The starting design was a nanobody, modelled with its CDR loops against a strand and a neighbouring helix of a bacterial protein containing a Phage-Barnase-EndoU-ColicinE5/D-RelE like nuclease 3 domain. None of the binders here was made or assayed, so every structure and effect on binding is a prediction. Residues are numbered sequentially along each chain, not by an antibody scheme.

Target: MSNFLWEEHDFRVIIGSTTIDFDPEKEEKNRKTHKYSLLSAVYFLERVILPVPQPPYISRVALSNKDEIRHEHMTVDSEGNVVFFVSTMREKETVRVISLRRASSEERKVFKYFTGFEEKKA

Starting nanobody: QVQLQESGGGLVQPGGSLRLSCAASGTSISWLDLGWYRQAPGKERELVASIKYGDRTNYAESVEGRFTISRDNVKNTLYLQMNSLKPEDTAMYYCRDEVFDSWGQGTQVTVSS

The two are predicted to dock like this:
Amino acid sequence: MSNFLWEEHDFRVIIGSTTIDFDPEKEEKNRKTHKYSLLSAVYFLERVILPVPQPPYISRVALSNKDEIRHEHMTVDSEGNVVFFVSTMREKETVRVISLRRASSEERKVFKYFTGFEEKKA
Amino acid sequence: QVQLQESGGGLVQPGGSLRLSCAASGTSISWLDLGWYRQAPGKERELVASIKYGDRTNYAESVEGRFTISRDNVKNTLYLQMNSLKPEDTAMYYCRDEVFDSWGQGTQVTVSS
């Protein structure tokens, strides 16, 4: 039934198995520093269930060692902004969201290269 | 922009090995499609090896089994391990980033007895 496949470069969420959380202190810091709630990443992560995420979603392994696997993610928020967030894989299939912010200009160029998506100009 | 700097070239005997490095700055290489190219005197620049998003690799037929492309995301560095070198591998080697279309200045590899 459940078939969890974890590859170093693939990020996956399995319905019924993967738990998503965040540290309350990091949530408070993230809201003050970046003006985003880490809770928003829960909604973004639901997109990876679909074969073709809408809005577009990409991720990659930022760090992988015996103690931690950390991913970086880019997708689009409800207002059409490209966002960048970081997660770590915890024991018991837990994805912990560490930070979430607006993507930098360079990151937006990367996102456009792979997805074709470009933010609308003001 | 991404800035790329190659190193590790040199003179080596046939059958020898070299490891080329390409240090990147400006953007994390983990998000980039990257490749090694080479240009021998009088010839066009050719793709040697590529590593794309998701770590998918591809090699020119002439180097497959002898060369290995890899990257170290912590050091932000792309590598080309070259084994069983032949005189035909003599060329200027360049790293390239396809996302921003950036090139390094190159490092010379010379395979000669």

In CDR1, W31 lay against target I58, S59, R60, E72, M74 and V110 and hydrogen-bonded to E72. Binder S30 and D33 bonded to target R60 and Y113, respectively. Y53 of CDR2 reached from the strand to target F114, while V99 and F100 of CDR3 covered the helix. Each candidate was compared with the best design so far, called the parent.

The first candidate combined Y53→F and F100→D. Y53 had hydrogen-bonded to the backbone of target S59 and rested against R60 and F114, while F100 lay on target E106, K109 and V110. The pair was predicted to diminish binding sharply, and no reliable pose emerged. Placing a carboxylate near target E106, instead of a ring, may have been costly.

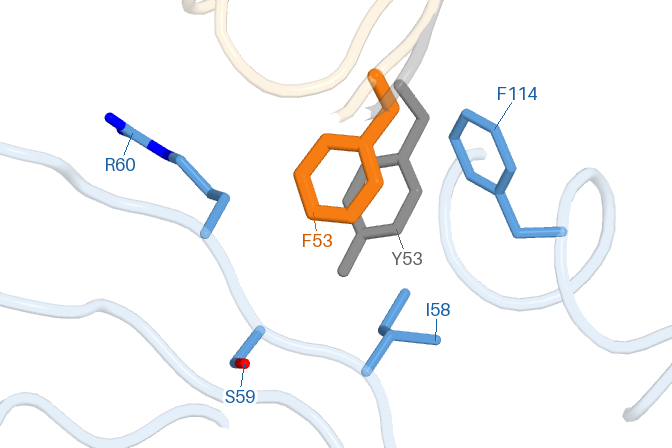
Y53→F on the parent's pose near target S59, R60 and F114, with the old side chain gray, the new one orange and the target's residues blue. These views use one predicted model apiece and draw its polar contacts as dashes; a bond that most other predictions lack is treated as absent in the text.

T27→L and S30→E altered CDR1, where T27 grazed target E106 and V110, and S30 bonded to target R60. A severe impairment of binding was predicted, with the placement left uncertain. Glutamate might have paired with the arginine, but complementary charge probably helps only where the side chain fits.

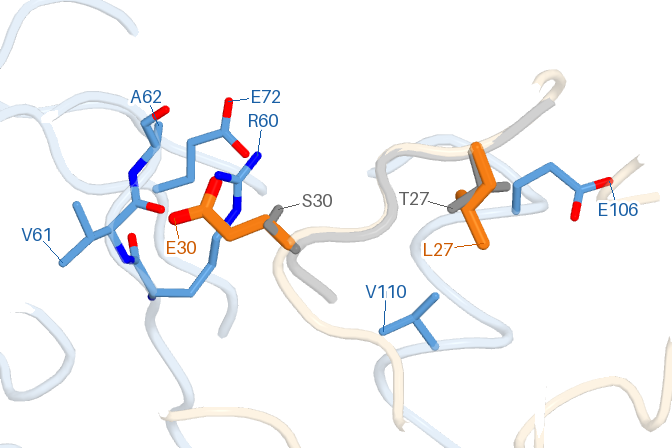
T27→L and S30→E on the parent's pose near target R60, E72, E106 and V110.

D33→W replaced the partner of target Y113 and F114, and F100→R the ring lying on the helix. Together they were predicted to impair binding greatly. No dependable pose was found, perhaps because tryptophan lacked the acid's hydrogen-bond acceptors or arginine sat poorly beside target K109.

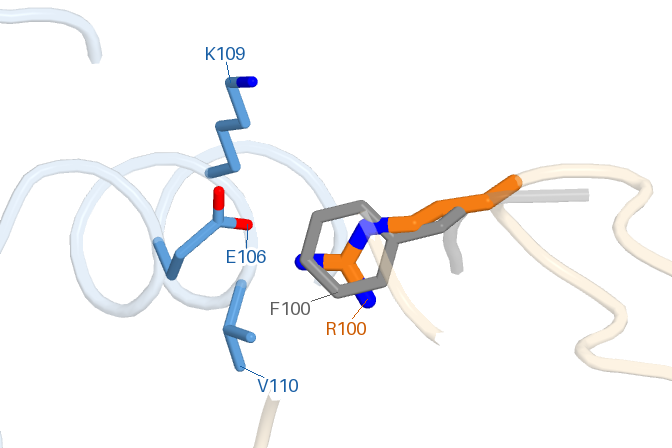
F100→R on the parent's pose beside target E106, K109 and V110.

Next, T27→Q changed a marginal contact with the helix, and Y53→S removed the ring between target S59 and F114. Predicted binding was much diminished, and the model settled on no clear arrangement. Serine was probably too short to span that gap.

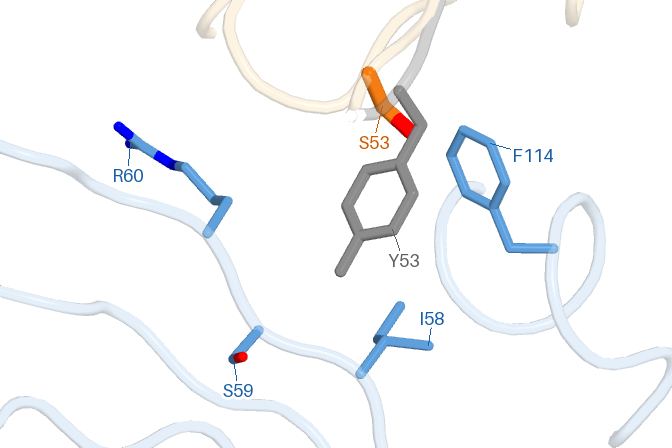
Y53→S on the parent's pose near target S59, R60 and F114.

S28→Q, at a residue that only brushed target R60, came with Y53→L, at the contact with target S59, R60 and F114. This candidate was predicted to impair binding. Its pose was too uncertain to show which substitution was responsible.

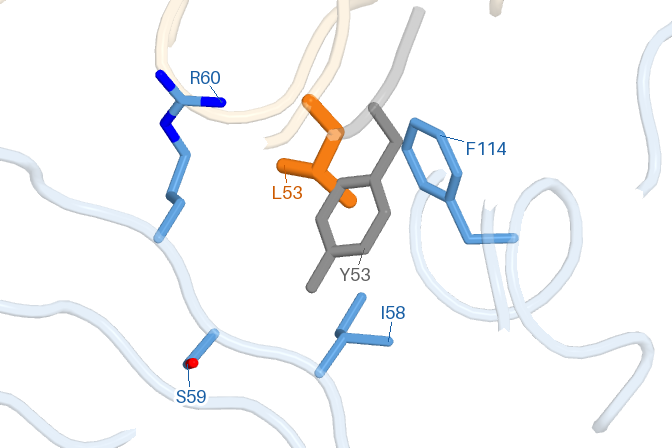
Y53→L with target I58, S59, R60 and F114.

S30→D and Y53→V changed two residues that both touched target R60. They were predicted to diminish binding steeply, leaving no trustworthy pose. As with glutamate, an acid at position 30 brought no evident benefit, though valine's short reach could also explain the loss.

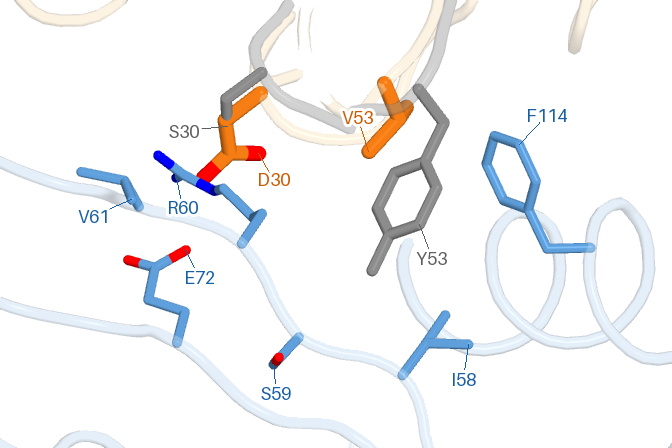
Y53→V and S30→D on the parent's pose near target S59, R60, E72 and F114.

Y53→F and F100→Y took a hydroxyl from the ring by target S59 and added one to the ring by target E106, K109 and V110. The exchange was predicted to impair binding heavily, and the docking was unresolved. A lost hydrogen bond or a poorly accommodated hydroxyl could each have contributed.

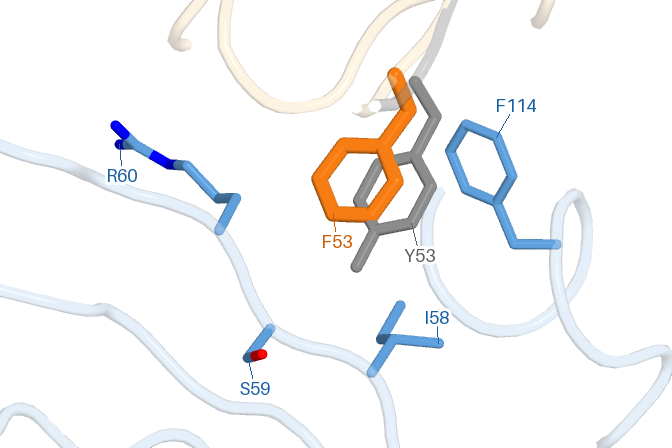
Y53→F on the parent's pose beside target I58, S59, R60 and F114.

Another candidate carried S28→D, at the fringe of target R60, and Y53→N, at the contact with target S59 and F114. Here the prediction was greatly diminished binding, without a credible pose. A small polar amide was probably a poor partner for the target's phenylalanine.

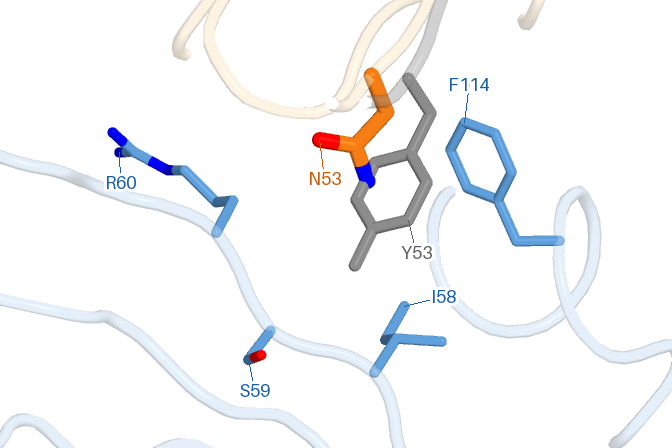
Y53→N on the parent's pose near target S59, R60 and F114.

S30→G removed the side chain bonded to target R60, while D33→E lengthened the acid touching target Y113 and F114. The combination was predicted to boost binding and became the parent. G30 bonded to R60 through its backbone, and E33 kept the Y113 bond while pressing against both rings, although binder V99 lost contact with F114. Glycine may have let the loop settle closer, but neither substitution was tested alone.

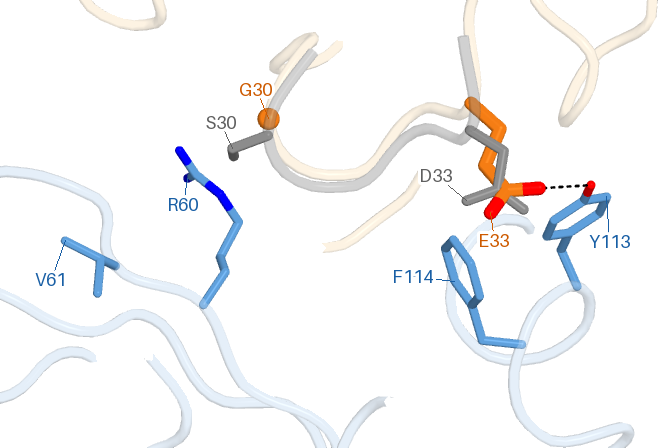
D33→E and S30→G with target R60, V61, Y113 and F114.

In this parent, G26 skimmed target E106, and Y53 touched target F4 and F114 while bonding to the S59 backbone. G26→Q with Y53→M was predicted to leave binding essentially unchanged, and the parent was retained. Q26 stayed peripheral, M53 kept only the F114 contact, and binder E33 stopped packing against target Y113. A nonpolar side chain thus seemed able to stand in for tyrosine here.

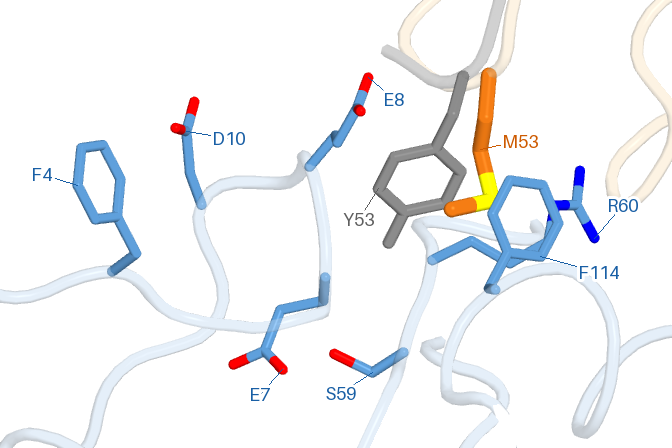
Y53→M with target F4, S59, R60 and F114.

G54→T altered a residue scarcely touching target E7, and V99→L enlarged one seated on target V110 and Y113. Binding was predicted to be impaired. L99 added target F114 and binder T27 gained a bond to target E106, but binder E33 lost its packing on both helix rings and Y53 its bond to target S59. The extra bulk may have displaced these neighbours.

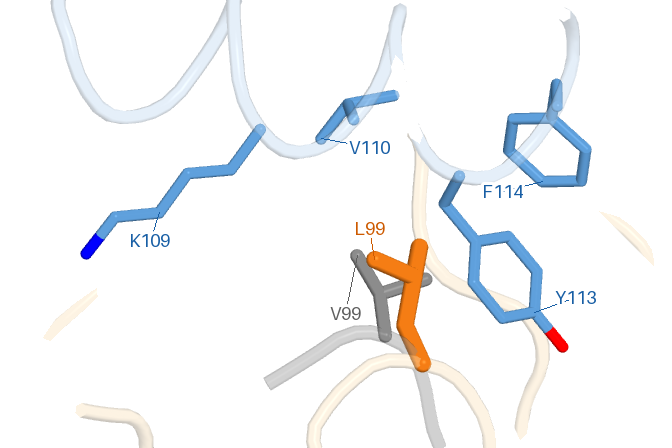
V99→L beside target K109, V110, Y113 and F114.

G30→S restored serine where the backbone bonded to target R60, and V99→I extended the side chain on target V110 and Y113. These were predicted to diminish binding. S30 bonded to target E72 instead, and I99 traded V110 for F114. Binder E33, Y53 and F100 each lost a packing contact, suggesting that the fit along the helix had shifted.

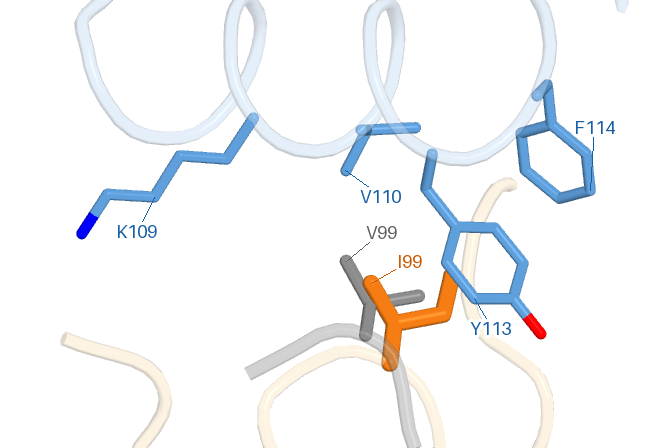
V99→I beside target K109, V110, Y113 and F114.

Y53→L returned, again replacing the tyrosine at target F4, S59 and F114, now with E98→A at a CDR3 residue that barely reached target Y113. This pair was predicted to improve binding and was carried forward. L53 kept only F114, and A98 remained marginal, so the contacts did not explain the gain. Leucine's different fate earlier suggests that its value depended on the accompanying residues.

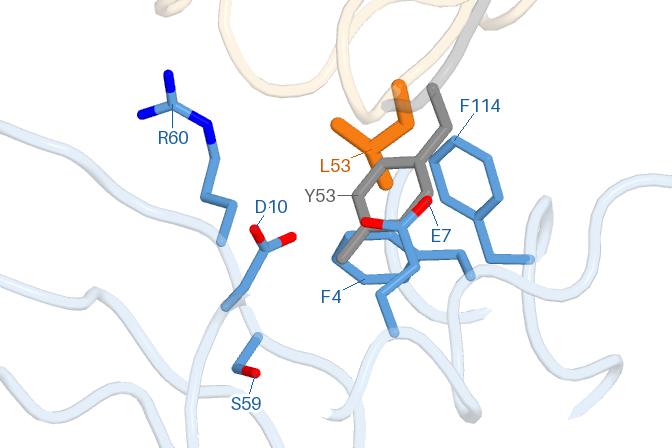
Y53→L with target F4, S59, R60 and F114.

W31→Y and F100→L changed the indole nestled among target I58, R60, E72, M74 and V110 and the ring on the helix. A large drop in binding was predicted, with no convincing pose. Both replacements were smaller and probably left nonpolar surface uncovered.

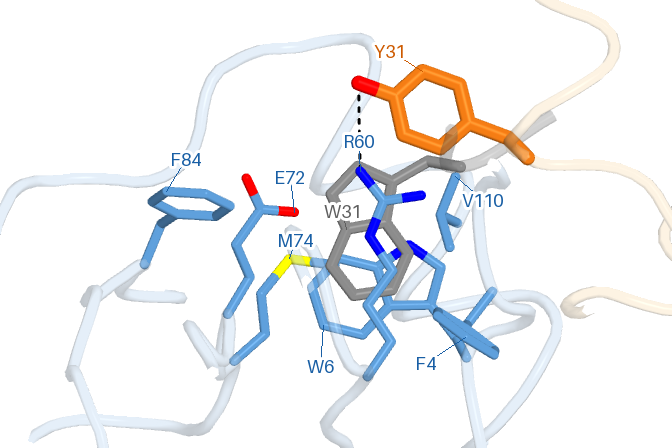
W31→Y among target R60, E72, M74, F84 and V110.

I29→V trimmed a CDR1 residue with no persistent target contact, and E33→D shortened the acid at target Y113 and F114. The result was predicted to boost binding and became the parent. D33 kept its bond and packing with Y113 but left F114. Binder T27 now bonded to target E106, L53 reached target I58, and A98 rested on Y113. V29 still made no steady contact, so any effect it had was probably on loop shape.

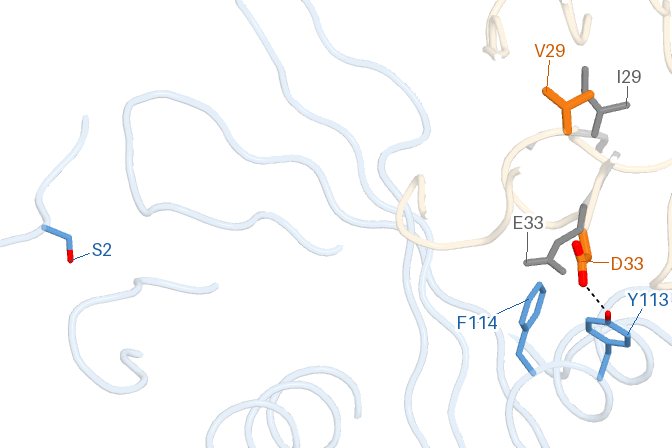
E33→D and I29→V with target S2, Y113 and F114.

W31→Y was then paired with V99→L. W31 by now also touched target F84, and V99 lay against target V110, Y113 and F114. The candidate was predicted to impair binding severely and gave no reliable pose. Tyrosine probably could not reproduce both the indole's breadth and its bond to target E72, though leucine had also featured in an earlier loss.

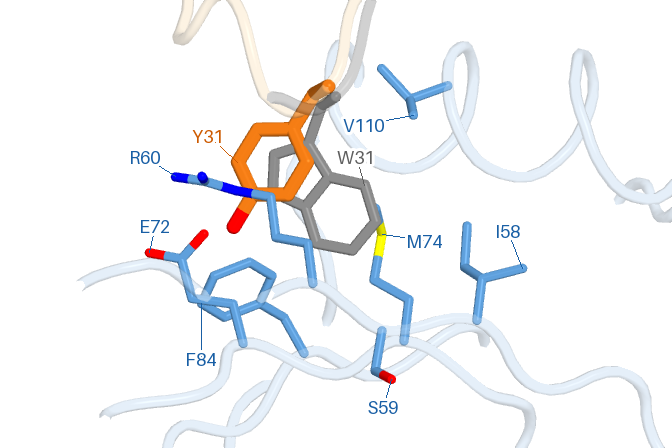
W31→Y on the parent's pose among target I58, E72, M74, F84 and V110.

K52→Y changed a CDR2 residue lacking steady contacts, and F100→Y the ring on target E106, K109 and V110. Predicted binding was diminished markedly, and the placement was unclear. This second loss involving Y100 hinted that the site disfavoured the added hydroxyl.

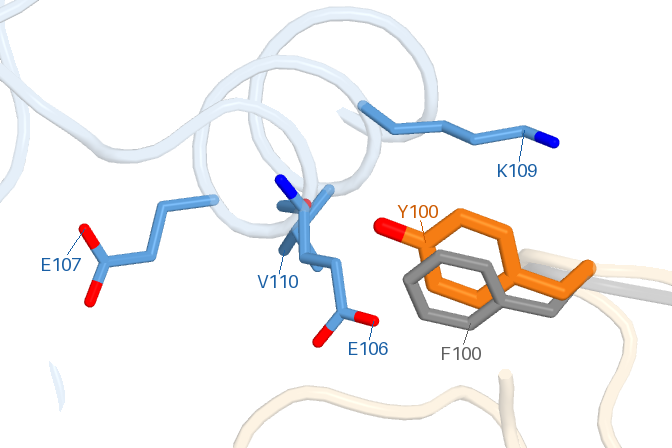
F100→Y on the parent's pose near target E106, K109 and V110.

L53→I reshaped the contact with target I58 and F114, while V99→A shrank the one with target V110, Y113 and F114. They were predicted to impair binding substantially, and no firm pose resulted. Alanine may have left a cavity, or isoleucine's branching may have fitted poorly.

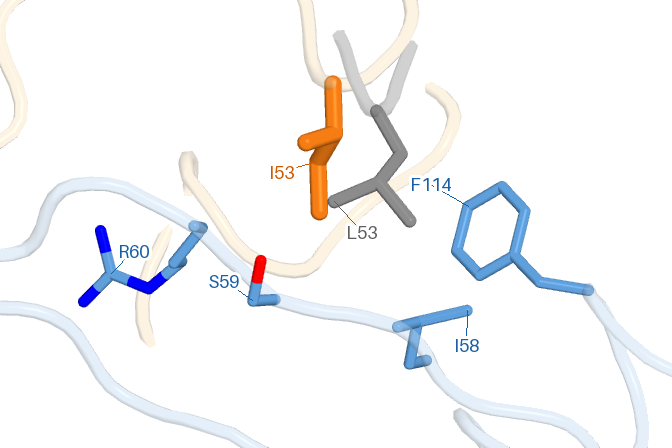
L53→I on the parent's pose near target I58, S59, R60 and F114.

The best design overall carried I29→V, S30→G, Y53→L and E98→A, with position 33 back at aspartate. It was predicted to improve binding greatly over the start, although its modelled interface was only moderately certain.

Final nanobody: QVQLQESGGGLVQPGGSLRLSCAASGTSVGWLDLGWYRQAPGKERELVASIKLGDRTNYAESVEGRFTISRDNVKNTLYLQMNSLKPEDTAMYYCRDAVFDSWGQGTQVTVSS

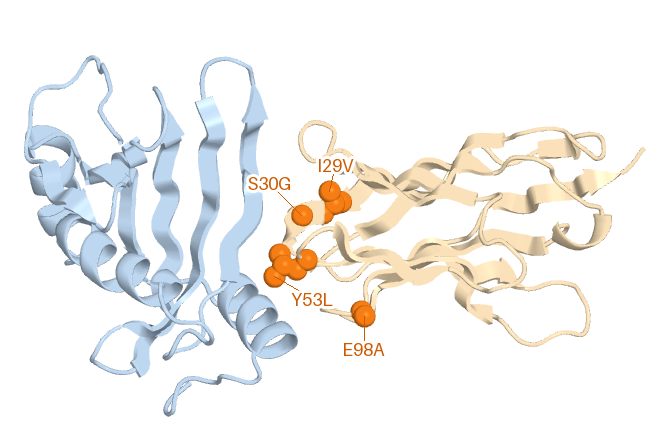
The final complex, with the target pale blue, the binder pale orange and side chains differing from the start shown as orange spheres.

Because substitutions always came in pairs, the preferences of single positions remain inferences. The predictions favor a nonpolar core built on binder W31, which covers target I58, M74, F84 and V110 and bonds to E72. They also favor V99 against target V110, Y113 and F114, and F100 across target E106, K109 and V110. Every candidate that altered one of these three fared worse, even with a closely related side chain.

Around that core, the predictions favor aspartate or glutamate at binder position 33 to bond with target Y113, and a side chain at 53 that reaches target F114, leucine in the best design. Small residues suited the edges: glycine at 30, alanine at 98, and T27 and S28 bonding to target E106 and R60. The predictions argue against short polar or β-branched residues at 53, charge at 100, and acids added to CDR1 merely because target R60 is near.